# Tuning a minibinder against a MutS-like N-terminal domain

The target is a DNA mismatch repair protein MutS-like N-terminal domain-containing protein from Eubacteriales, possibly just one domain of it: MGIINMIQTIKLVHKLDIILVKIGKFYQVYGKDAYIISYLFGYKLKRVENVMVCGFPLSSVNKIISILEDKKINYLIVDRRNNYEVDERLDNKNLNNYTKYFEKAKKYISYKTRIDNINNFLLENIDKEDFKDIIRKMEDVINERGEISSH

The starting design is a 67-residue minibinder: MLEEKYKELKEKAEKAYNEGKYDDDEILLSDMTEDEVDEFLDKYPDLMALYYEDENGNPKFYVFPNK

Here is the predicted structure of the unmutated complex.
């Protein structure tokens, strides 16, 4: 059974836990878990067989676990090279913020793509006759929001 | 040689990183065992890899800068 299929099987039992998969000197996370980890820590997302994946070095794991515990996000560490044996877990029964942070991550990643596209549009159009007007209007929108959020 | 493989992988990985083409990066370690990859990455800690399996179940690694 391939690693993606195995992780999906584990995820069926642990739907609201971040599954941290230890692979030698690195950890990997998949799917929704990859979105959460990328959002919180900035690790690169890569698509593998229609599944989003990100990873981080062994040296980062204690920092990552500490922040997951602080944010009340349950997790399960499994060791791929030891038959996916559970090494460690957080199983907070009273509060698990998994879904909250997945929704934040999904929103952030969606908007980041749109922001990048807007930035590229602006940079490609600096020489257009209407560029000064475009920038001024965008600055007006931003300044208006600032005035509205003040009392 | 290992050093030449490192230089090639580093150049490809840094180019992909600097150009922001992460999803198009297919820098693979396909001729090394998992233990050999671990030793390689220990020797060259400025690189990192993501584990995956090809369609036949063979281990592969995507390589990128460890930034």
């Amino acid at each position: 059974m391939g690693i993606i299929n195995m992780i999906q099987t584990i995820k069926l039992v642990h739907k609201l836990d971040i599954i941290l998969v230890k692979i030698g000197k690195f950890y990997q996370v998949y799917g929704k878990d990859a979105y959460i980890i990328s959002y919180l820590f900035g690790y690169k997302l890569k698509r593998v067989e229609n599944v989003m994946v990100c990873g981080f070095p062994l040296s980062s794991v204690n920092k990552i676990i500490s922040i997951l515990e602080d944010k009340k996000i349950n997790y399960l560490i499994v060791d791929r090279r030891n038959n996916y044996e559970v090494d460690e877990r957080l199983d907070n029964k009273n509060l698990n913020n998994y879904t909250k942070y997945f929704e934040k991550a999904k929103k952030y990643i969606s908007y980041k793509t749109r922001i990048d596209n807007i930035n590229n549009f602006l940079l490609e159009n600096i020489d257009k006759e209407d560029f000064k007007d475009i920038i001024r209007k965008m600055e007006d929108v931003i300044n208006e929001r600032g005035e509205i959020s003040s009392h | 040689m290992l050093e030449e493989k490192y230089k090639e992988l580093k150049e490809k990985a840094e180019k992909a990183y600097n150009e922001g083409k992460y999803d198009d990066d297919e820098i693979l370690l396909s001729d090394m065992t998992e233990d050999e990859v671990d030793e390689f990455l220990d020797k060259y800690p400025d690189l990192m890899a993501l584990y995956y399996e090809d369609e036949n179940g063979n281990p592969k690694f995507y390589v990128f800068p460890n930034k």

The site centers on the target's strands, which carry Phe26, Gln28, Lys46, Val48 and Pro57. Around them lie Ile3 and Ile4 in a helix, and loops bearing Lys25, Lys44, Glu49, Arg80 and Arg81. All structures and binding effects here are computed estimates that only experiments could confirm. Each mutant is built on the best design so far and compared with it, beginning with the starting design, which cannot be placed confidently on the target.

## The loop near target Lys46, and helix 2

The first mutant changes Asp23 to Asn and Glu26 to Met, both in a binder loop. The predicted verdict is stabilizing for binding. A defined pose appears, with Asn23 hydrogen bonding to the backbone of target Arg47 and Met26 resting against target Lys46. Two neutral side chains may settle here more easily than two acids, though their effects can't be separated. Both are carried forward.

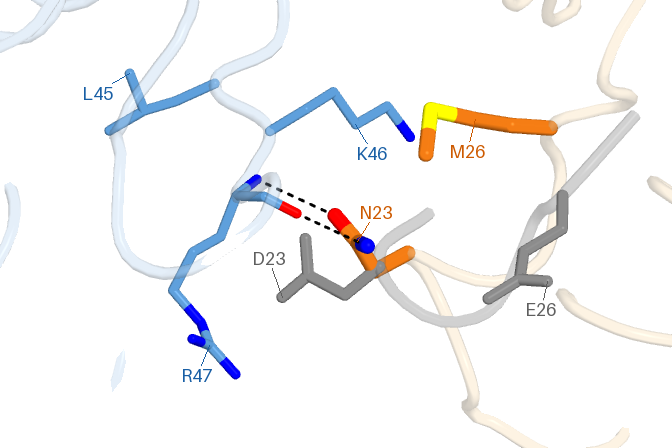
Asp23 to Asn and Glu26 to Met beside target Leu45, Lys46 and Arg47, with old side chains gray, new ones orange and target residues blue. These views use one predicted model apiece and draw its polar contacts as dashes; the text goes by what most predictions agree on, which may be fewer bonds.

With Glu34 to Leu in helix 2 and Pro65 to Asp in strand 2, the modelled grip loosens. Glu34 forms salt bridges with target Arg80 and Arg81, whereas Leu packs against the target's Ile23, Gly24, Phe26 and Arg81. Asp65 keeps the backbone hydrogen bond to target Lys44, but binder Asp25 loses its salt bridge to that lysine. The new packing apparently doesn't cover the losses, and neither mutation is kept.

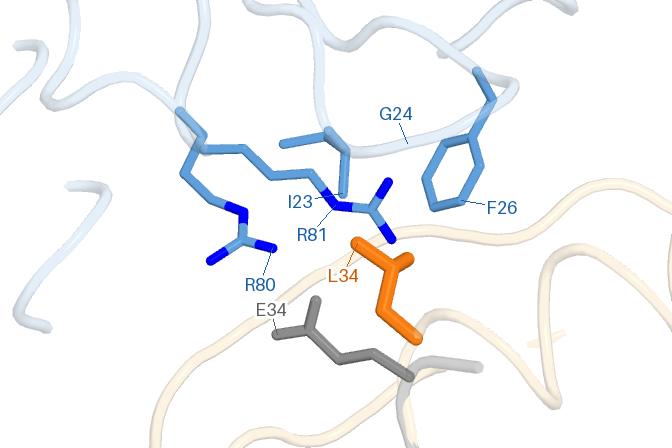
Glu34 to Leu among target Ile23, Gly24, Phe26, Arg80 and Arg81.

## Strand 1 and the charged rim

For Tyr52 to Arg with Glu53 to Lys, both in strand 1, predicted binding is far lower. Tyr52 normally lies against target Val48 and Glu49, while Glu53 touches target Gly2 and Ile3 and hydrogen bonds to the Ile3 backbone. The mutant has no reliable pose and is dropped. Two positive charges may be a poor match for this partly hydrophobic surface.

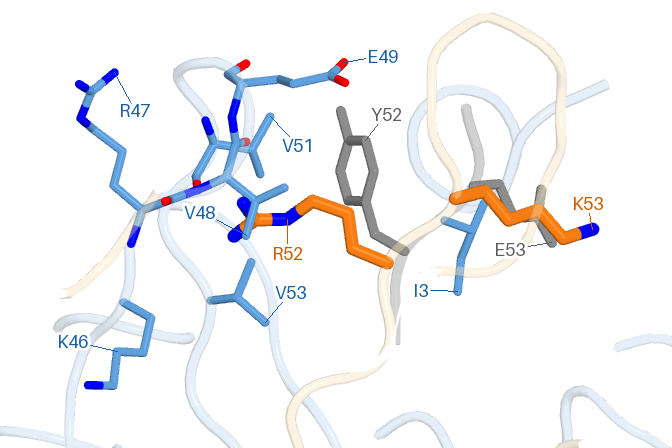
Tyr52 to Arg and Glu53 to Lys, laid onto the earlier pose near target Ile3, Val48 and Glu49.

Now take Tyr51 to Gln plus Tyr52 to Ile against the best design so far: they are predicted to bind about the same. Gln51 gives up the ring's contacts with target Phe26 and Arg80 but keeps those with Ile3 and Ile23, along with backbone hydrogen bonds to target Gln28 and Tyr30. Ile52 covers the same target residues as Tyr. The preserved backbone bonding may explain the tolerance. Both tyrosines stay.

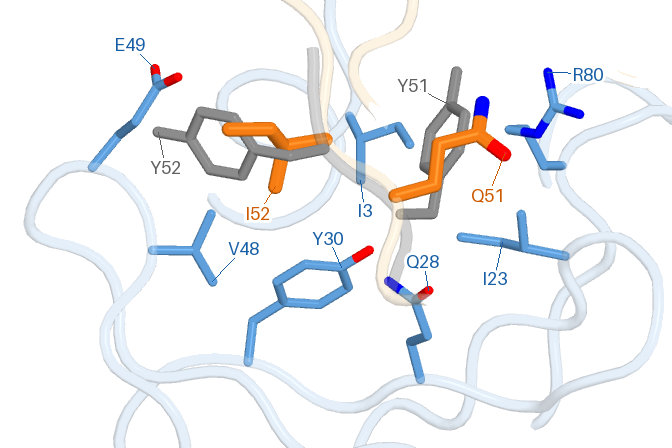
Tyr51 to Gln and Tyr52 to Ile near target Ile3, Ile23, Gln28, Tyr30, Val48, Glu49 and Arg80.

Changing Asp25 to Glu and Glu34 to Tyr comes out as strongly destabilizing for predicted binding. Asp25 pairs with target Lys44 and Lys46, and Glu34 with target Arg80 and Arg81. Lengthening one acid and replacing the other with a bulky ring could disturb both sites at once, but the mutant has no dependable pose to check. It is discarded.

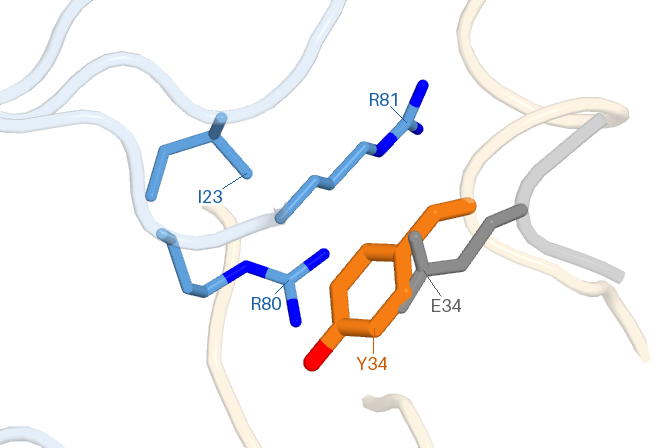
Glu34 to Tyr, laid onto the earlier pose beside target Ile23, Arg80 and Arg81.

## The flanking loops and the Phe26 patch

With Tyr22 to Arg and Asn66 to Leu, both in loops, the computed grip tightens. Arg22 only grazes target Lys46, giving up Tyr22's hydrogen bonds to Lys46 and Asn120. At the binder's tail, Asn66 hardly reaches target Lys44, while Leu66 packs against target Tyr43 and Pro57, and binder Lys67 adds a backbone hydrogen bond to Lys44. A better-seated hydrophobic tail is a plausible explanation, though untested alone. Both mutations are carried forward.

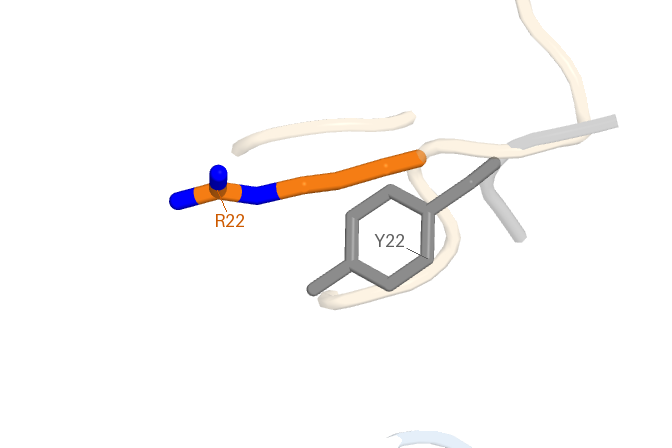
Tyr22 to Arg, with the old binder laid onto the new pose and no target residue near enough to draw.

For Glu34 to Ala with Ala49 to Val, modelled binding is much lower. Ala34 loses both arginine salt bridges and makes no lasting contact. Val49, in strand 1, still meets target Phe26 as Ala does, but binder Phe61 comes off that ring. The branched valine may crowd the patch, and the lost charge pairs may also count. Neither is kept.

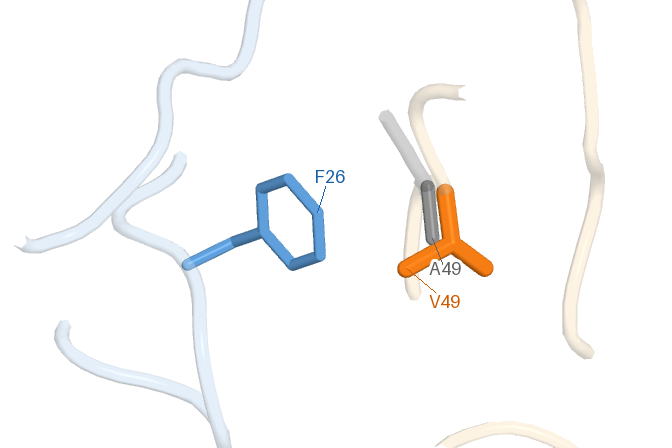
Ala49 to Val against target Phe26.

Glu53 to Gln plus Leu66 to Arg, versus the best design so far, is predicted to bind more weakly. Gln53 reproduces the contacts of Glu with target Gly2 and Ile3. Arg66 still reaches target Pro57 but loses Tyr43, and it puts a positive charge near the target's lysines, which could be unfavorable. The pair is set aside.

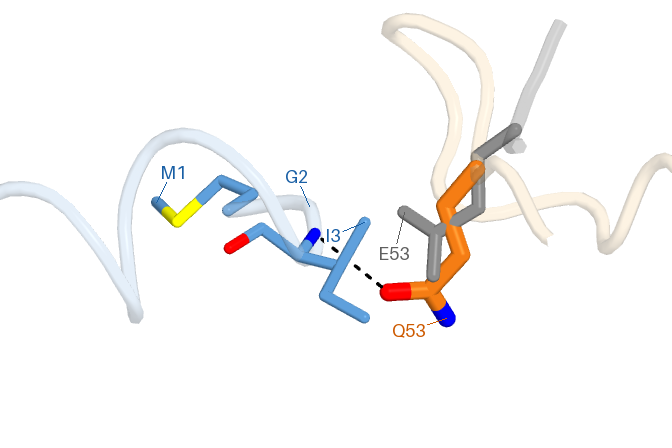
Glu53 to Gln beside target Met1, Gly2 and Ile3.

Gly20 to Glu, together with Asp42 to Pro, is computed to destabilize binding. Gly20 just brushes target Asn120, and Glu makes no stable contact. Pro42 removes a salt bridge to target Lys25 and may distort helix 2, since proline lacks the amide hydrogen a helix uses. Binder Asp25 also loses both of its lysine partners. Gly20 and Asp42 stay.

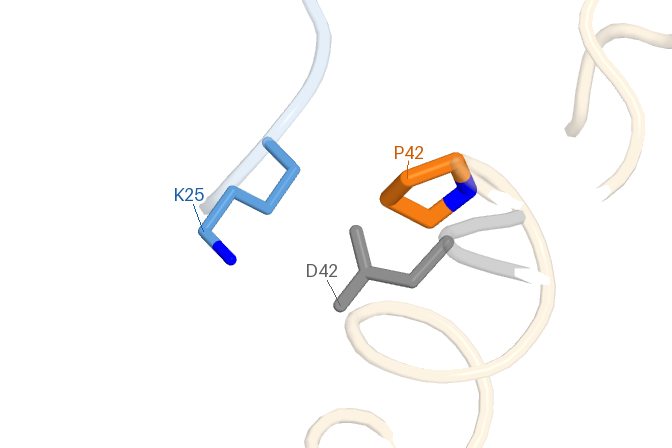
Asp42 to Pro next to target Lys25.

## Along the binder's strands

With Tyr52 to Met and Phe64 to Tyr, the predicted grip tightens. Position 52 switches from target Val48 and Glu49 to Ile4, a hydrophobic partner that suits a flexible methionine. Tyr64 lies against target Lys44 and Lys46 just as Phe does. Elsewhere, binder Lys60 gains a salt bridge to target Glu49 and Gly20 a backbone hydrogen bond to target Asn120, although binder Arg22 now sits near the like-charged target Lys112. The gain belongs to the pair, and both are carried forward.

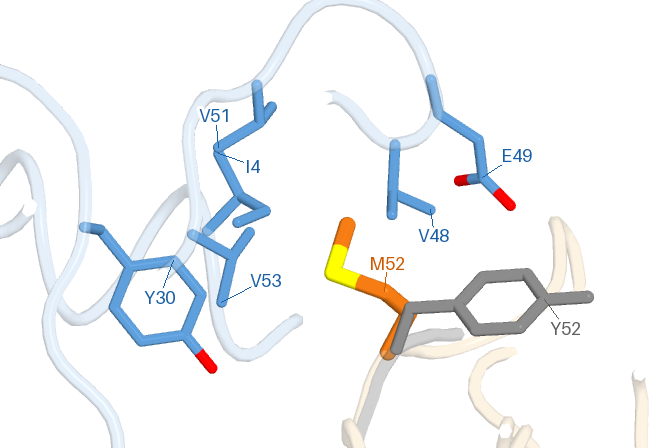
Tyr52 to Met among target Ile4, Tyr30, Val48, Glu49, Val51 and Val53.

For Leu41 to Ala with Met52 to Leu, expected binding is lower. Ala41 in helix 2 still touches target Phe26, but binder Tyr51 and Phe61 both lose it. Leu52 contacts target Val48 instead of Ile4. Leu41 may help hold the cluster around Phe26 together, and the branched Leu52 may lack methionine's reach. Neither mutation is adopted.

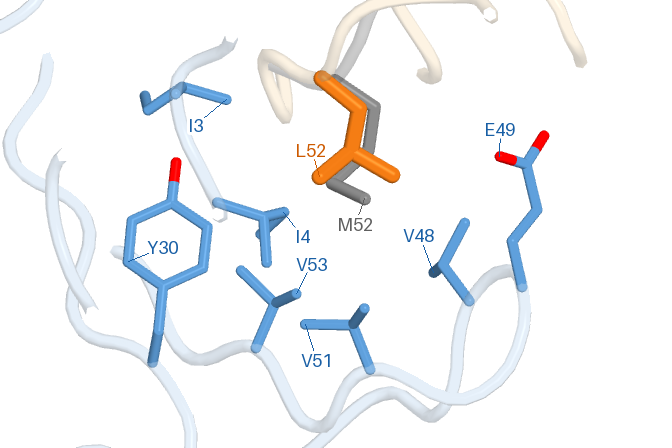
Met52 to Leu near target Ile3, Ile4, Tyr30, Val48 and Glu49.

Asp38 to Gln plus Ala49 to Val is predicted to bind far more weakly than the best design so far. Gln38 trades a salt bridge with target Arg81 for hydrogen bonds to the target backbone at Ile23 and Lys25. Val49 stays on target Phe26, and binder Phe61 again loses that ring. Seeing this with two different partner mutations strengthens the suspicion of crowding at 49. The mutant is dropped.

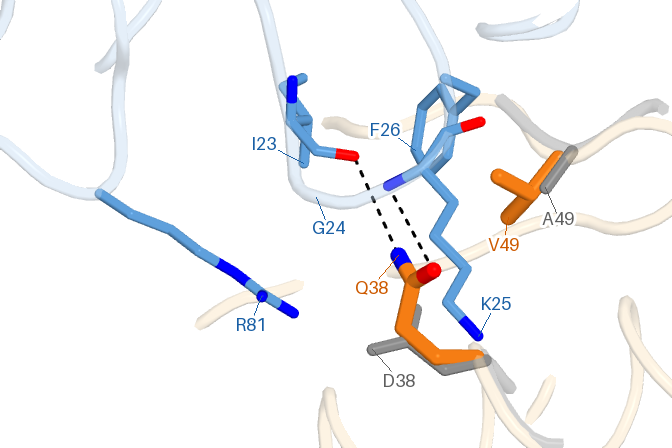
Asp38 to Gln and Ala49 to Val near target Ile23, Gly24, Lys25, Phe26 and Arg81.

For Tyr51 to Leu and Glu53 to His, the computed verdict is destabilizing. Leu51 retains target Ile23, Arg80 and the backbone bond to Gln28, but loses Ile3 and Phe26. His53 makes the same contacts as Glu. Thinner packing might contribute, although the earlier Gln51 mutant also lost Phe26 and held level, so that loss alone is not enough. Neither is kept.

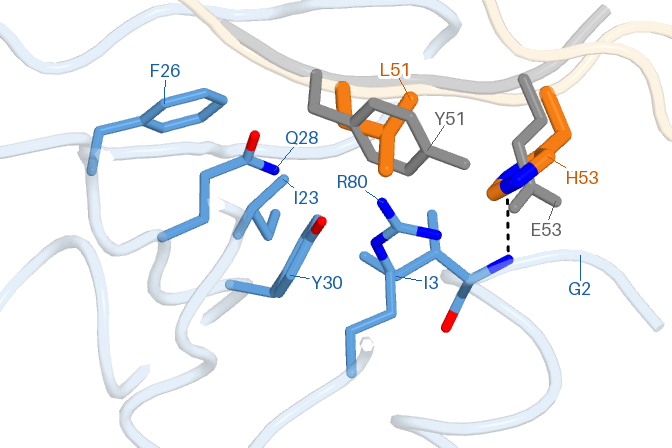
Tyr51 to Leu and Glu53 to His near target Gly2, Ile3, Ile23, Phe26, Gln28 and Arg80.

With Val37 to Ile and Met48 to Tyr, the modelled grip loosens sharply. Neither side chain at 37 makes lasting contact with the target. Met48 fits against target Phe26, Gly55, Phe56 and Pro57. Tyr adds hydrogen bonds to the target backbone at Tyr27 and Phe56 but loses Pro57, and binder Ala49 slips off Phe26. A rigid ring probably fits this spot less well than a pliable chain. The pair is rejected.

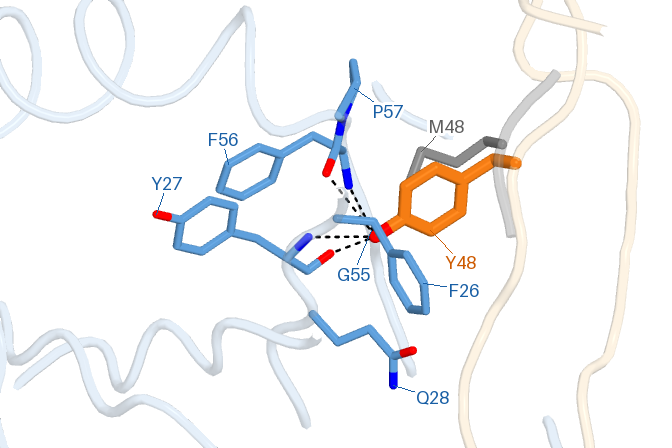
Met48 to Tyr among target Phe26, Tyr27, Gln28, Gly55, Phe56 and Pro57.

## Around target Lys44 and the arginine pair

For Asn23 to Asp with Pro65 to Val, predicted binding is lower. Asn23 by now only skims target Leu45 and Lys46, and Asp skims Leu45 alone. Val65 keeps the backbone hydrogen bond to target Lys44, while binder Leu50 loses target Val48. These small shifts don't clearly explain the drop. Asn23 and Pro65 stay.

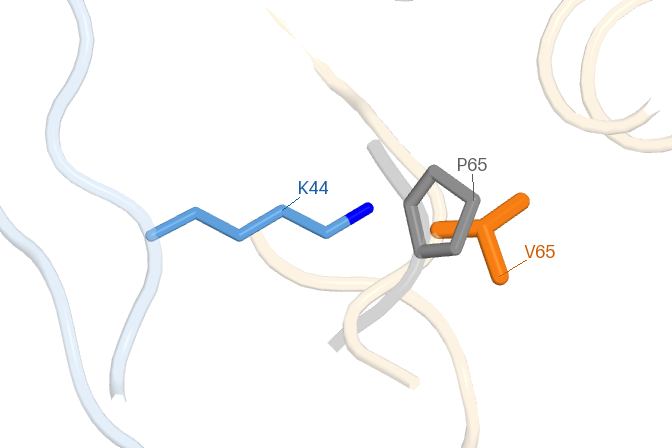
Pro65 to Val beside target Lys44.

Put Glu34 to Val plus Lys60 to Ala against the best design so far, and they are expected to bind about equally. Val34 replaces both arginine salt bridges with packing against target Ile23 and Arg81, and Ala60 gives up the salt bridge to target Glu49. New hydrogen bonds from binder Arg22 and Asn23 may compensate. These charge pairs therefore look dispensable here, so their loss need not explain the earlier results at 34. The mutations are not adopted.

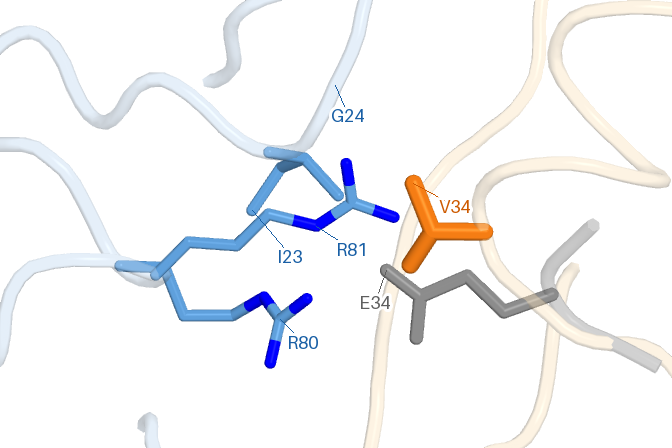
Glu34 to Val near target Ile23, Gly24, Arg80 and Arg81.

Tyr64 to Phe with Pro65 to Leu is predicted to destabilize binding. Both positions keep their contacts with the target's lysines, but binder Leu66 loses target Tyr43 and Leu50 loses target Val48. Proline's rigidity may help position the tail, which would fit all three mutants that replace it, though each carries a second mutation. Tyr64 and Pro65 remain.

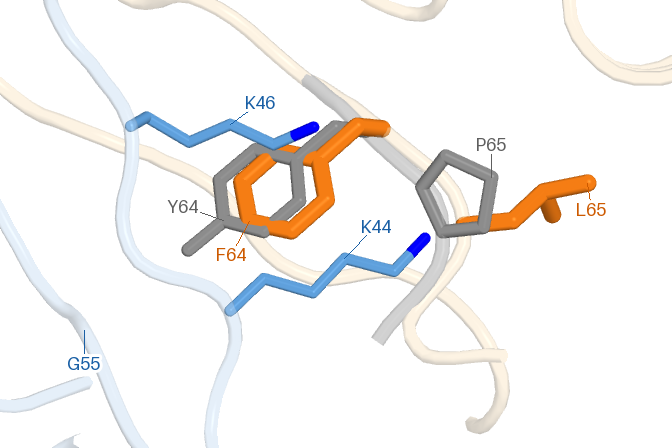
Tyr64 to Phe and Pro65 to Leu beside target Lys44, Lys46 and Gly55.

With Met48 to Tyr and Ala49 to Ile, the computed grip loosens. Tyr48 leaves target Phe26, Phe56 and Pro57, and instead packs against Lys44 and Gly55 and hydrogen bonds to their backbone. Ile49 still touches target Phe26, while binder Asp25 loses its salt bridge to Lys44. Extra bulk again seems to be a poor fit, and neither mutation is kept.

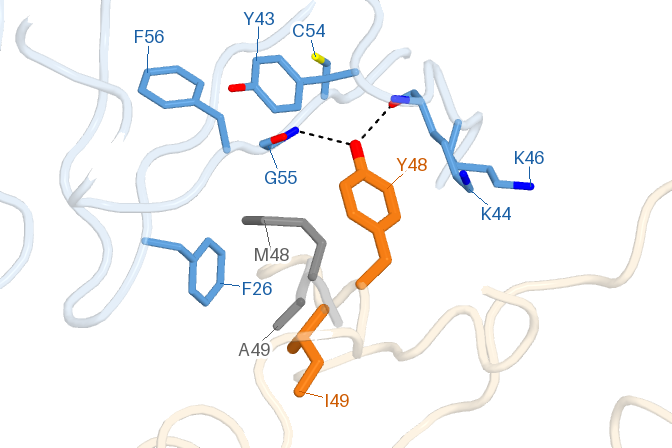
Met48 to Tyr and Ala49 to Ile near target Phe26, Tyr43, Lys44, Gly55 and Phe56.

## What this target wants

The overall best design carries Tyr22 to Arg, Asp23 to Asn, Glu26 to Met, Tyr52 to Met, Phe64 to Tyr and Asn66 to Leu. It has a confidently modelled interface and is predicted to bind far better than the start.

Its sequence is: MLEEKYKELKEKAEKAYNEGKRNDDMILLSDMTEDEVDEFLDKYPDLMALYMEDENGNPKFYVYPLK

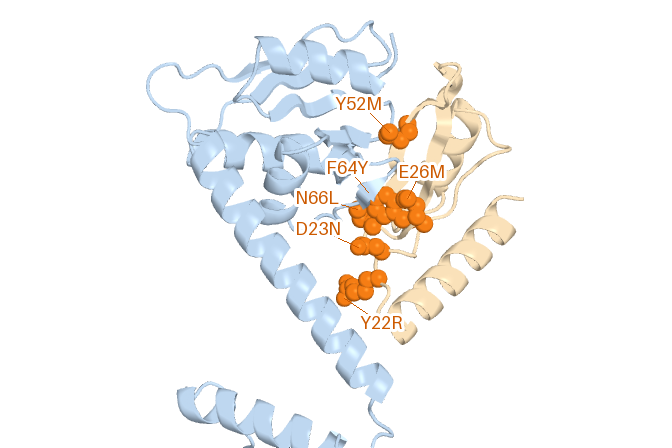
The final complex, with the target pale blue, the binder pale orange and side chains that differ from the start as orange spheres.

The predictions favor a snug hydrophobic cluster around target Phe26, made of binder Leu41, a flexible Met48, a small Ala49, and aromatic Tyr51 and Phe61. Strand 1 extends this with Leu50 against target Val48, Met52 against target Ile4, and hydrogen bonds from Tyr51 and Glu53 to the target's Gln28 and Ile3. At the tail, they favor Tyr64 against target Lys44 and Lys46, Pro65 beside it, and a hydrophobic Leu66 on target Tyr43.

Around the rim, the predictions favor acids facing the target's positive charges: Asp25 to Lys44 and Lys46, Asp38 to Arg81, and Asp42 to Lys25. The salt bridges from binder Glu34 and Lys60 appear more negotiable.

Since every mutant carries two changes, the warnings are inferences. The predictions disfavor a ring at binder position 48, branched side chains at 49, shrinking Leu41, positive charges at 52 and 53 together or at 66, proline at 42, and replacing Glu53 or Pro65.